Reshaping a minibinder on a Hymenobacter nucleotidyl transferase domain

The surface this binder covers is a short helix bearing two tyrosines, together with the neighboring strands and loops, where greasy side chains mix with exposed backbone and acidic groups. It belongs to a polymerase nucleotidyl transferase domain-containing protein from Hymenobacter. All structures and binding outcomes here are predictions, with no experiment behind them.

Target: MQQLPLSLDYVRQVVAEYFADKPVKKVQVFGSYARGEATAESDLDLLLEMEHPVGFAFFDYARNLEERLGLKVDVGTGVSEYIMRYIQRDLKTIYERAQRQAA

Starting binder, 78 residues: SLMTKEEIKKDIKDLYLFFIENPDEEISDNIMKQIAKSLFKSVSKENRKFLIEQAEEYADNPNFKRLYDYLKELFKKQ

Folding the sequences together gives this model.
Amino acid sequence: MQQLPLSLDYVRQVVAEYFADKPVKKVQVFGSYARGEATAESDLDLLLEMEHPVGFAFFDYARNLEERLGLKVDVGTGVSEYIMRYIQRDLKTIYERAQRQAA
Amino acid sequence: SLMTKEEIKKDIKDLYLFFIENPDEEISDNIMKQIAKSLFKSVSKENRKFLIEQAEEYADNPNFKRLYDYLKELFKKQ
């Protein structure tokens, strides 16, 4: 069982294993984990770029990751280019499907 | 660099106009919190009350009210 706060290397490993068979192009972390300021009480904040909408299954991603990682996970998606301007500096990519990187 | 009061006023108004022009934009709670933190980081401690006051003028929009509430949380905790 990993100690809180988690290392980003551990988060990368779990996220990559979990999303490999999901329609997710990219996973970015933001918030305290991205800034290196996480505490044992910090949430893990993720931004997901989807290949297509998944409806109900989207809510399952947060829950399943919480079970695997042992902390609260918040997931977001669908951020417009305008809003990205406010959050982009604090984003770190932790998973990206190779097909998207080739572009 | 930190925003002047004029820049704060303009940026808050531009955000409000964005929410008005995009009423169906679904912004998750964690993204709203991050927008609030980004704004707070861009504003000096002495101008943060001014930031909150400017945001309050637009809190009749539901999406902007969510942002305003997170800004108030940050102000209370600073």
């Amino acid at each position: 069982m990993q100690q809180l706060p988690l290392s980003l290397d551990y988060v990368r490993q779990v996220v990559a294993e979990y999303f490999a068979d999901k329609p997710v192009k990219k996973v970015q972390v933001f918030g305290s984990y991205a800034r290196g300021e996480a505490t044992a009480e910090s949430d893990l904040d993720l931004l997901l770029e989807m290949e297509h909408p998944v409806g109900f299954a989207f809510f399952d991603y947060a829950r399943n990751l919480e079970e695997r990682l042992g902390l609260k996970v918040d997931v977001g998606t669908g951020v417009s280019e305008y809003i990205m301007r406010y959050i982009q500096r604090d984003l770190k990519t932790i998973y990206e499907r190779a097909q998207r990187q080739a572009a | 660099s930190l925003m002047t009061k004029e820049e704060i006023k303009k940026d808050i108004k531009d955000l409000y106009l964005f929410f008005i022009e995009n009423p169906d934009e679904e912004i998750s709670d964690n993204i709203m919190k991050q927008i609030a933190k980004s704004l707070f980081k861009s504003v000096s401690k002495e101008n943060r009350k001014f930031l909150i006051e400017q945001a309050e003028e637009y809190a009749d929009n539901p999406n902007f009210k969510r942002l305003y509430d997170y800004l108030k949380e940050l102000f209370k905790k600073q």

At the outset, the binder's first two helices gather around the target's Tyr82, Ile83 and Tyr86, while its connecting loop and the start of its second helix reach the target's Ser80, Phe30 and Asp74. Each step mutates the incumbent, the best binder so far, and is judged against it.

The first step is Leu15Val + Glu25Arg + Ile35Tyr, and the call on predicted binding is strongly unfavorable. Leu15 and Ile35 both rest on the target's Tyr86, and Glu25 hydrogen-bonds to the backbone of its Ser80. The variant cannot be placed reliably on the target. Shrinking one neighbor of Tyr86 while enlarging another may spoil the fit.

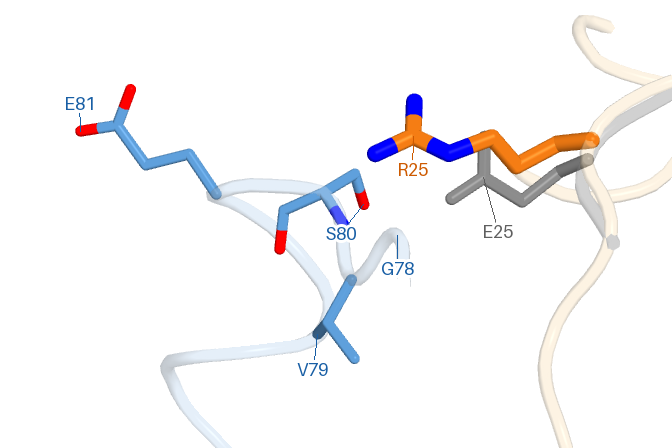
Glu25Arg overlaid on the earlier pose near target residues Gly78 to Glu81, with the old side chain gray, the new one orange and the target blue. Dashes in these pictures mark polar contacts in a single prediction; the text follows the consensus of the predictions, so the two can differ.

Next comes Asp14Lys + Glu25Phe + Gln34Glu. Predicted verdict: a loss. Position 14 still only grazes the target's Tyr82, and Phe25 trades the Ser80 bond for contact with target Val79. Glu34 gains a salt bridge to the target's Arg35 but sits near its Asp90, formerly a hydrogen-bond partner. Repulsion between the two acids may outweigh the bridge.

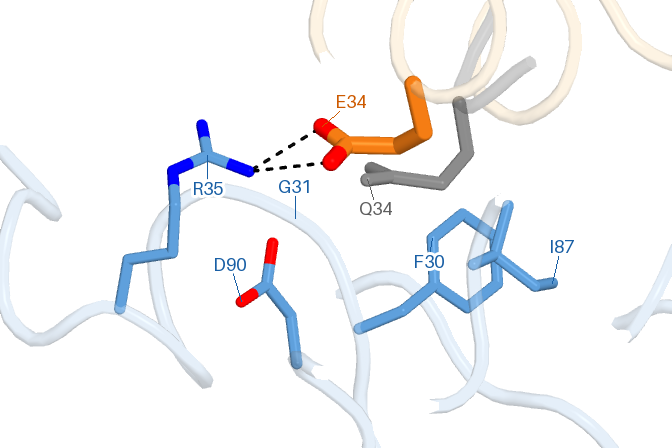
Gln34Glu with target Phe30, Gly31, Arg35, Ile87 and Asp90.

After Asp11Glu + Glu25Ile, the modelled interface is plausibly more stable. Glu11 keeps the hydrogen bond to the target's Tyr86 and, one carbon longer than aspartate, reaches its Arg85 for a salt bridge. Ile25 gives up the bond to target Ser80 and only brushes it. The bridge is the likelier source of the gain, and both mutations enter the incumbent.

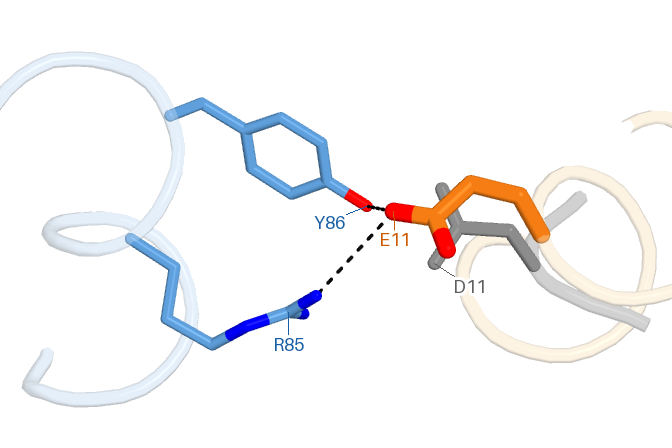
Asp11Glu with target Arg85 and Tyr86.

For Ile12Leu + Ser38Trp, the predicted effect on binding is neutral. Position 12 makes no lasting contact either way. Trp38 leans on the target's Tyr86 but lacks the serine's hydrogen bond to that residue's backbone, and binder Leu39 loses touch with it. The larger ring may just repay those losses. The incumbent stays.

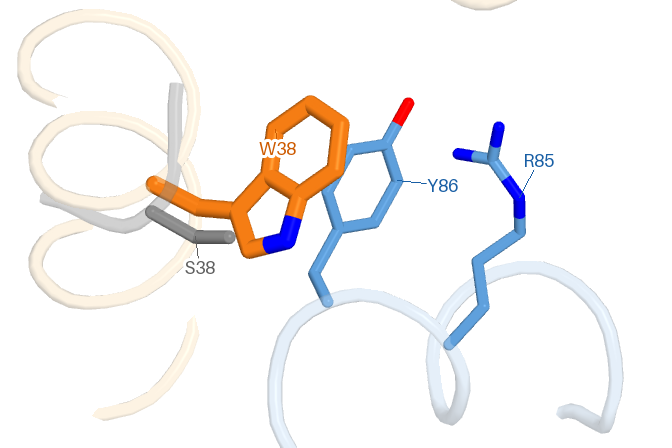
Ser38Trp with target Arg85 and Tyr86.

Glu26Lys + Lys37Glu + Ser38Trp comes out as a predicted loss. Position 26, previously without a steady partner, now lies against the target's Phe58, Phe59 and Thr77 and pairs backbones with Thr77. Glu37 removes a positive charge near target Arg35, and Trp38 again meets Tyr86. These look helpful, but binder Asn30 loses contacts with target Asp74 and binder Ile31 leaves target Val79, which may offset them.

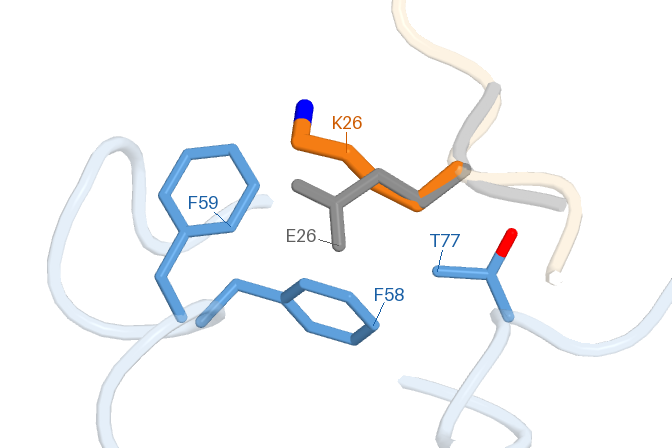
Glu26Lys with target Phe58, Phe59 and Thr77, the old binder overlaid on the new pose.

With Leu17Ile + Glu26Lys + Ser38Trp, the computed interface is plausibly less stable. Position 17 stays off the target, Trp38 rests on its Tyr86, and Lys26 reaches only its Phe58. The same Asn30 and Ile31 contacts go, and binder Asp29 approaches the target's Asp74, a potentially repulsive pairing.

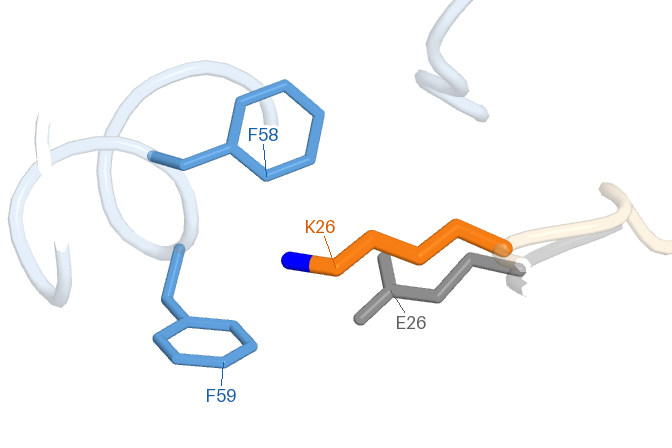
Glu26Lys with target Phe58 and Phe59, the old binder overlaid on the new pose.

The call on Glu26Lys + Ser38Trp + Phe64Met is favorable for predicted binding, and all three are carried forward. Lys26 lies along the target's Phe58, Phe59 and Thr77, with backbone hydrogen bonds to Thr77; lysine's long hydrocarbon stem suits aromatic neighbors. Trp38 covers target Tyr86, and binder Asp24 picks up target Pro53. Asn30 again loses Asp74 contacts, but Ile31 is spared. Met64, in the binder's fourth helix, has no steady target contact. It may help the fold settle, but the contacts do not fully explain why this combination beats the previous two.

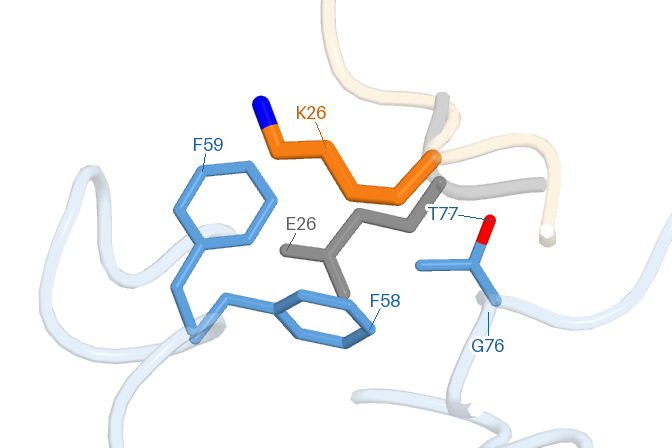
Glu26Lys with target Phe58, Phe59, Gly76 and Thr77, the old binder overlaid on the new pose.

The next step is Glu11Tyr + Asp14Arg + Phe18His. Predicted verdict: a heavy loss, with no dependable bound arrangement. Tyrosine cannot replace Glu11's salt bridge to target Arg85, Arg14 adds positive charge nearby, and histidine is smaller and more polar than the Phe18 that covers target Ser80, Tyr82 and Ile83. Any of these could contribute.

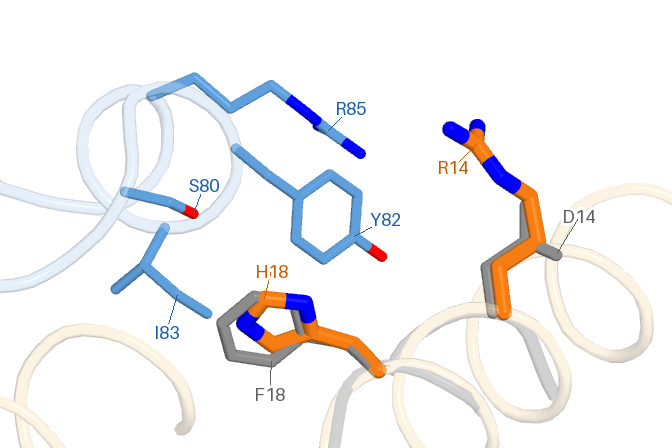
Phe18His and Asp14Arg overlaid on the earlier pose, with target Ser80, Tyr82, Ile83 and Arg85.

Following Ser28Lys + Trp38Ser, the modelled interface is plausibly less stable. Lys28, like the serine, only skims the target strand from Asp74 to Gly76. Ser38 recovers its bond to the backbone of target Tyr86, but binder Phe18, Asp24 and Ile25 lose contact with target Ser80, Pro53 and Val79, respectively. The loop seems less well seated, though neither mutation can be singled out.

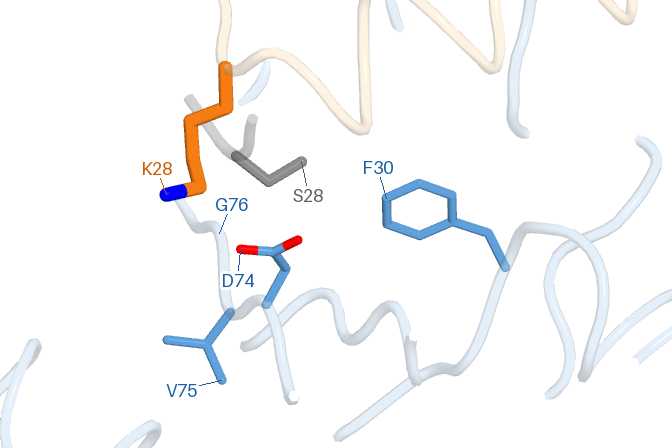
Ser28Lys with target Phe30, Asp74, Val75 and Gly76.

For Glu11Tyr + Asp24Val + Asp29His, the computed call is strongly unfavorable. In the incumbent, Asp24 touches the target's Pro53 and Asp29 bonds through its backbone to target Asp74; the variant has no trustworthy placement. Glu11Tyr is common to two large losses, which casts suspicion on removing the salt bridge.

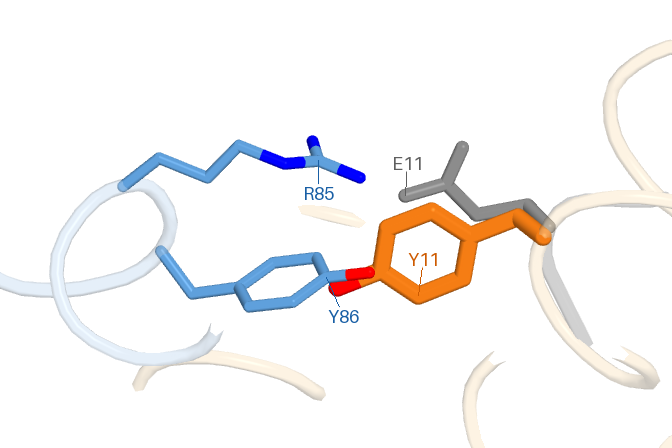
Glu11Tyr overlaid on the earlier pose, with target Arg85 and Tyr86.

Phe18Tyr + Gln34Ile is predicted to be a large loss, again without a reliable complex. Tyr18 adds a hydroxyl to the ring lying on target Tyr82 and Ile83. Gln34 touches the target's Ile87 and hydrogen-bonds to the backbone of its Gln88, a bond that an isoleucine side chain cannot make.

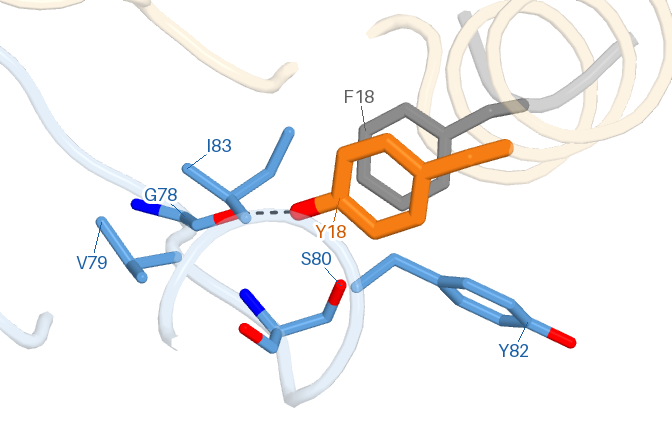
Phe18Tyr with target Gly78, Val79, Ser80, Tyr82 and Ile83.

After Phe18Tyr + Lys26His, the modelled interface is plausibly as stable as before, and the incumbent stays. Tyr18 keeps its packing and adds a hydrogen bond to target Ser80. His26 reproduces the lysine's contacts with target Phe58, Phe59 and Thr77, backbone bonds included. Since Tyr18 is tolerated here, Gln34Ile is the likelier cause of the preceding loss.

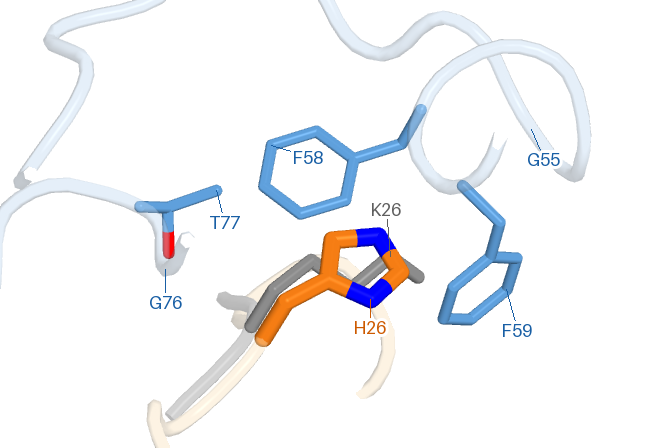
Lys26His with target Gly55, Phe58, Phe59, Gly76 and Thr77.

The predicted effect of Lys26Ile + Asn30Asp is unfavorable. Ile26 retains the lysine's contacts and adds the target's Gly76. Binder Asn30, however, hydrogen-bonds to target Asp45, and aspartate replaces that bond with two negative charges side by side. That repulsion is the more probable explanation.

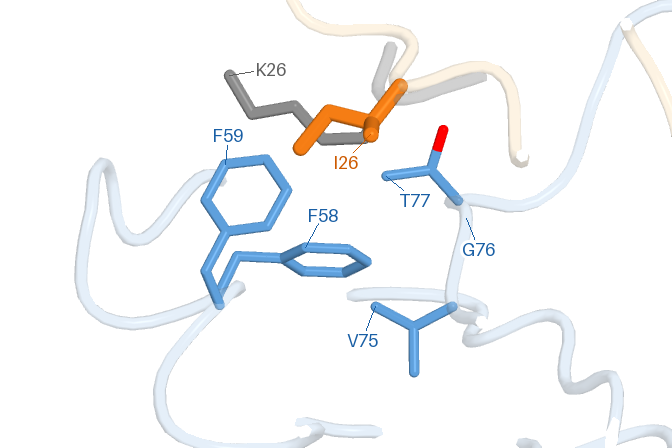
Lys26Ile with target Phe58, Phe59, Val75, Gly76 and Thr77.

Then comes Ile20Val + Ile25Glu. Predicted verdict: a loss. Position 20 remains out of steady contact. Ile25, which by now rests on the target's Val79, gives way to a glutamate that bonds to target Ser80 through both backbone and side chain. Meanwhile binder Asp24 leaves target Pro53 and Lys26 leaves target Phe58, suggesting that the new bonds draw the loop off a better seat.

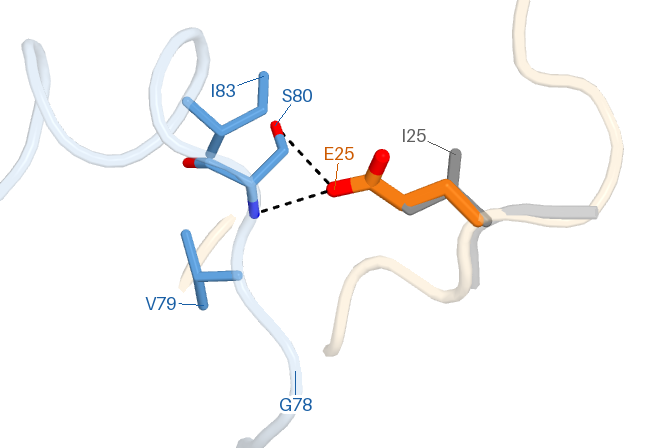
Ile25Glu with target Gly78, Val79, Ser80 and Ile83, the old binder overlaid on the new pose.

With Glu11Lys + Trp38Ser, the computed interface is plausibly much less stable. Lys11 loses both the salt bridge to target Arg85 and the hydrogen bond to Tyr86, and Ser38 hardly reaches that tyrosine. Trp38Ser appeared earlier in a milder loss, so reversing the charge opposite Arg85 probably does much of the damage.

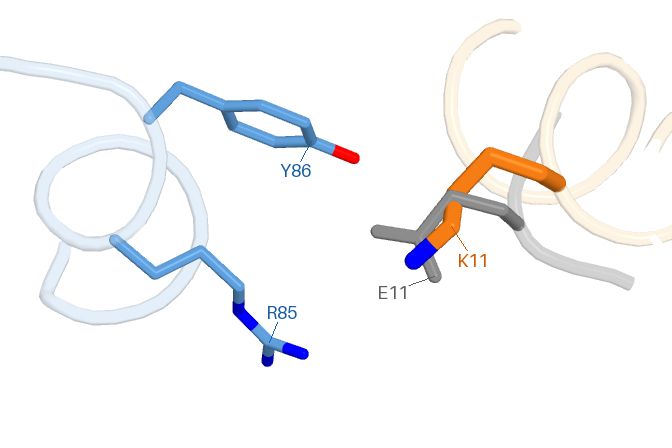
Glu11Lys with target Arg85 and Tyr86.

On Glu11Phe + Ser28Asn, the prediction is strongly unfavorable, and no credible complex emerges. Ser28 makes only glancing contact, whereas phenylalanine at 11 can make neither of the glutamate's polar bonds to target Arg85 and Tyr86. Every variant that replaces Glu11 has fared far worse, although always with other mutations alongside.

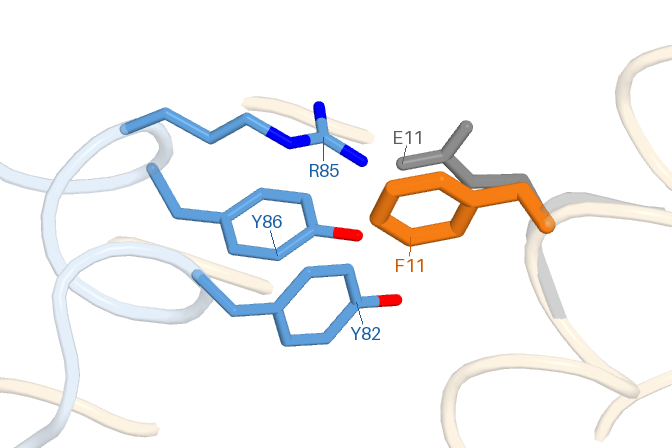
Glu11Phe overlaid on the earlier pose, with target Tyr82, Arg85 and Tyr86.

Leu15Tyr + Ile35Trp registers as a large predicted loss, with no well-defined placement. Leu15 fits against the target's Tyr82 and Tyr86, and Ile35 against its Ile83 and Tyr86. Two bulky rings probably overfill this space, echoing the first step, which altered the same pair.

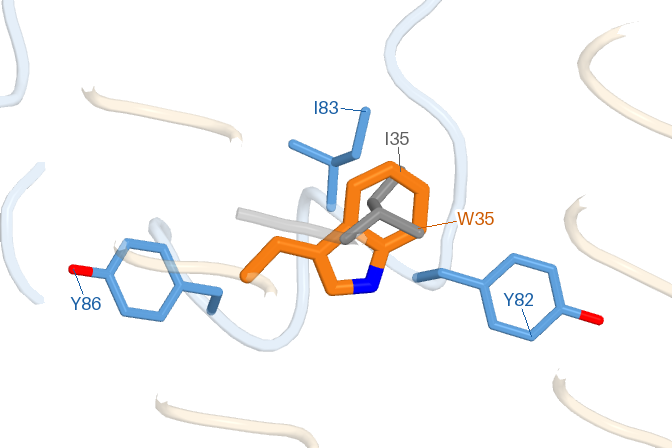
Ile35Trp with target Tyr82, Ile83 and Tyr86.

After Lys37Glu + Asn63Gln, the modelled interface is plausibly more stable, and both mutations join the incumbent. Neither position holds a steady target contact before or after, and binder Ile25 slips off target Val79, so the contacts do not explain the gain. Glu37 might suit the target's Arg35 at a distance, but it also appeared in an earlier loss.

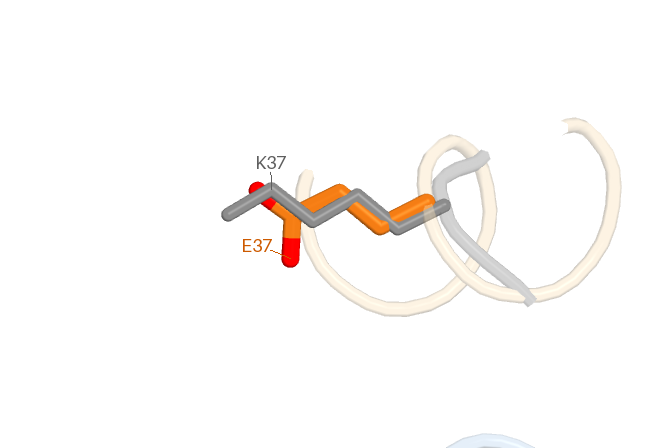
Lys37Glu, with no target residue close enough to draw.

That design is the overall best, carrying Asp11Glu + Glu25Ile + Glu26Lys + Lys37Glu + Ser38Trp + Asn63Gln + Phe64Met. Its predicted binding is far better than the starting binder's, and its interface is modelled with confidence.

Final binder: SLMTKEEIKKEIKDLYLFFIENPDIKISDNIMKQIAEWLFKSVSKENRKFLIEQAEEYADNPQMKRLYDYLKELFKKQ

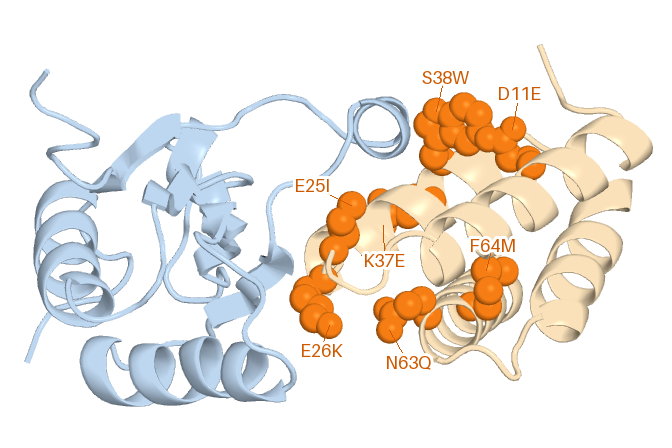
The final complex, target pale blue and binder pale orange, with side chains that differ from the start as orange spheres.

The predictions favor a binder that surrounds the target's Tyr82, Ile83, Arg85 and Tyr86. That means glutamate at binder position 11 to pair with Arg85 and Tyr86, medium-sized aliphatic residues at 15 and 35, and phenylalanine or tyrosine at 18. Tryptophan at 38 suits the final design, though it was not always accompanied by a gain.

Along the neighboring strands, they favor isoleucine at 25 and a residue at 26, lysine or histidine, that lies on target Phe58 while its backbone bonds to Thr77. Binder Ile31 supplies hydrophobic contact with target Phe30, Leu47 and Ile87, and neutral amides at 30 and 34 supply hydrogen bonds to target Asp45 and the Gln88 backbone. The changes to avoid, inferred from mutations made in combination, are a positive or aromatic residue at 11, bulky rings at 15 and 35, isoleucine at 34, and acids at 30 or 34 that face the target's own aspartates.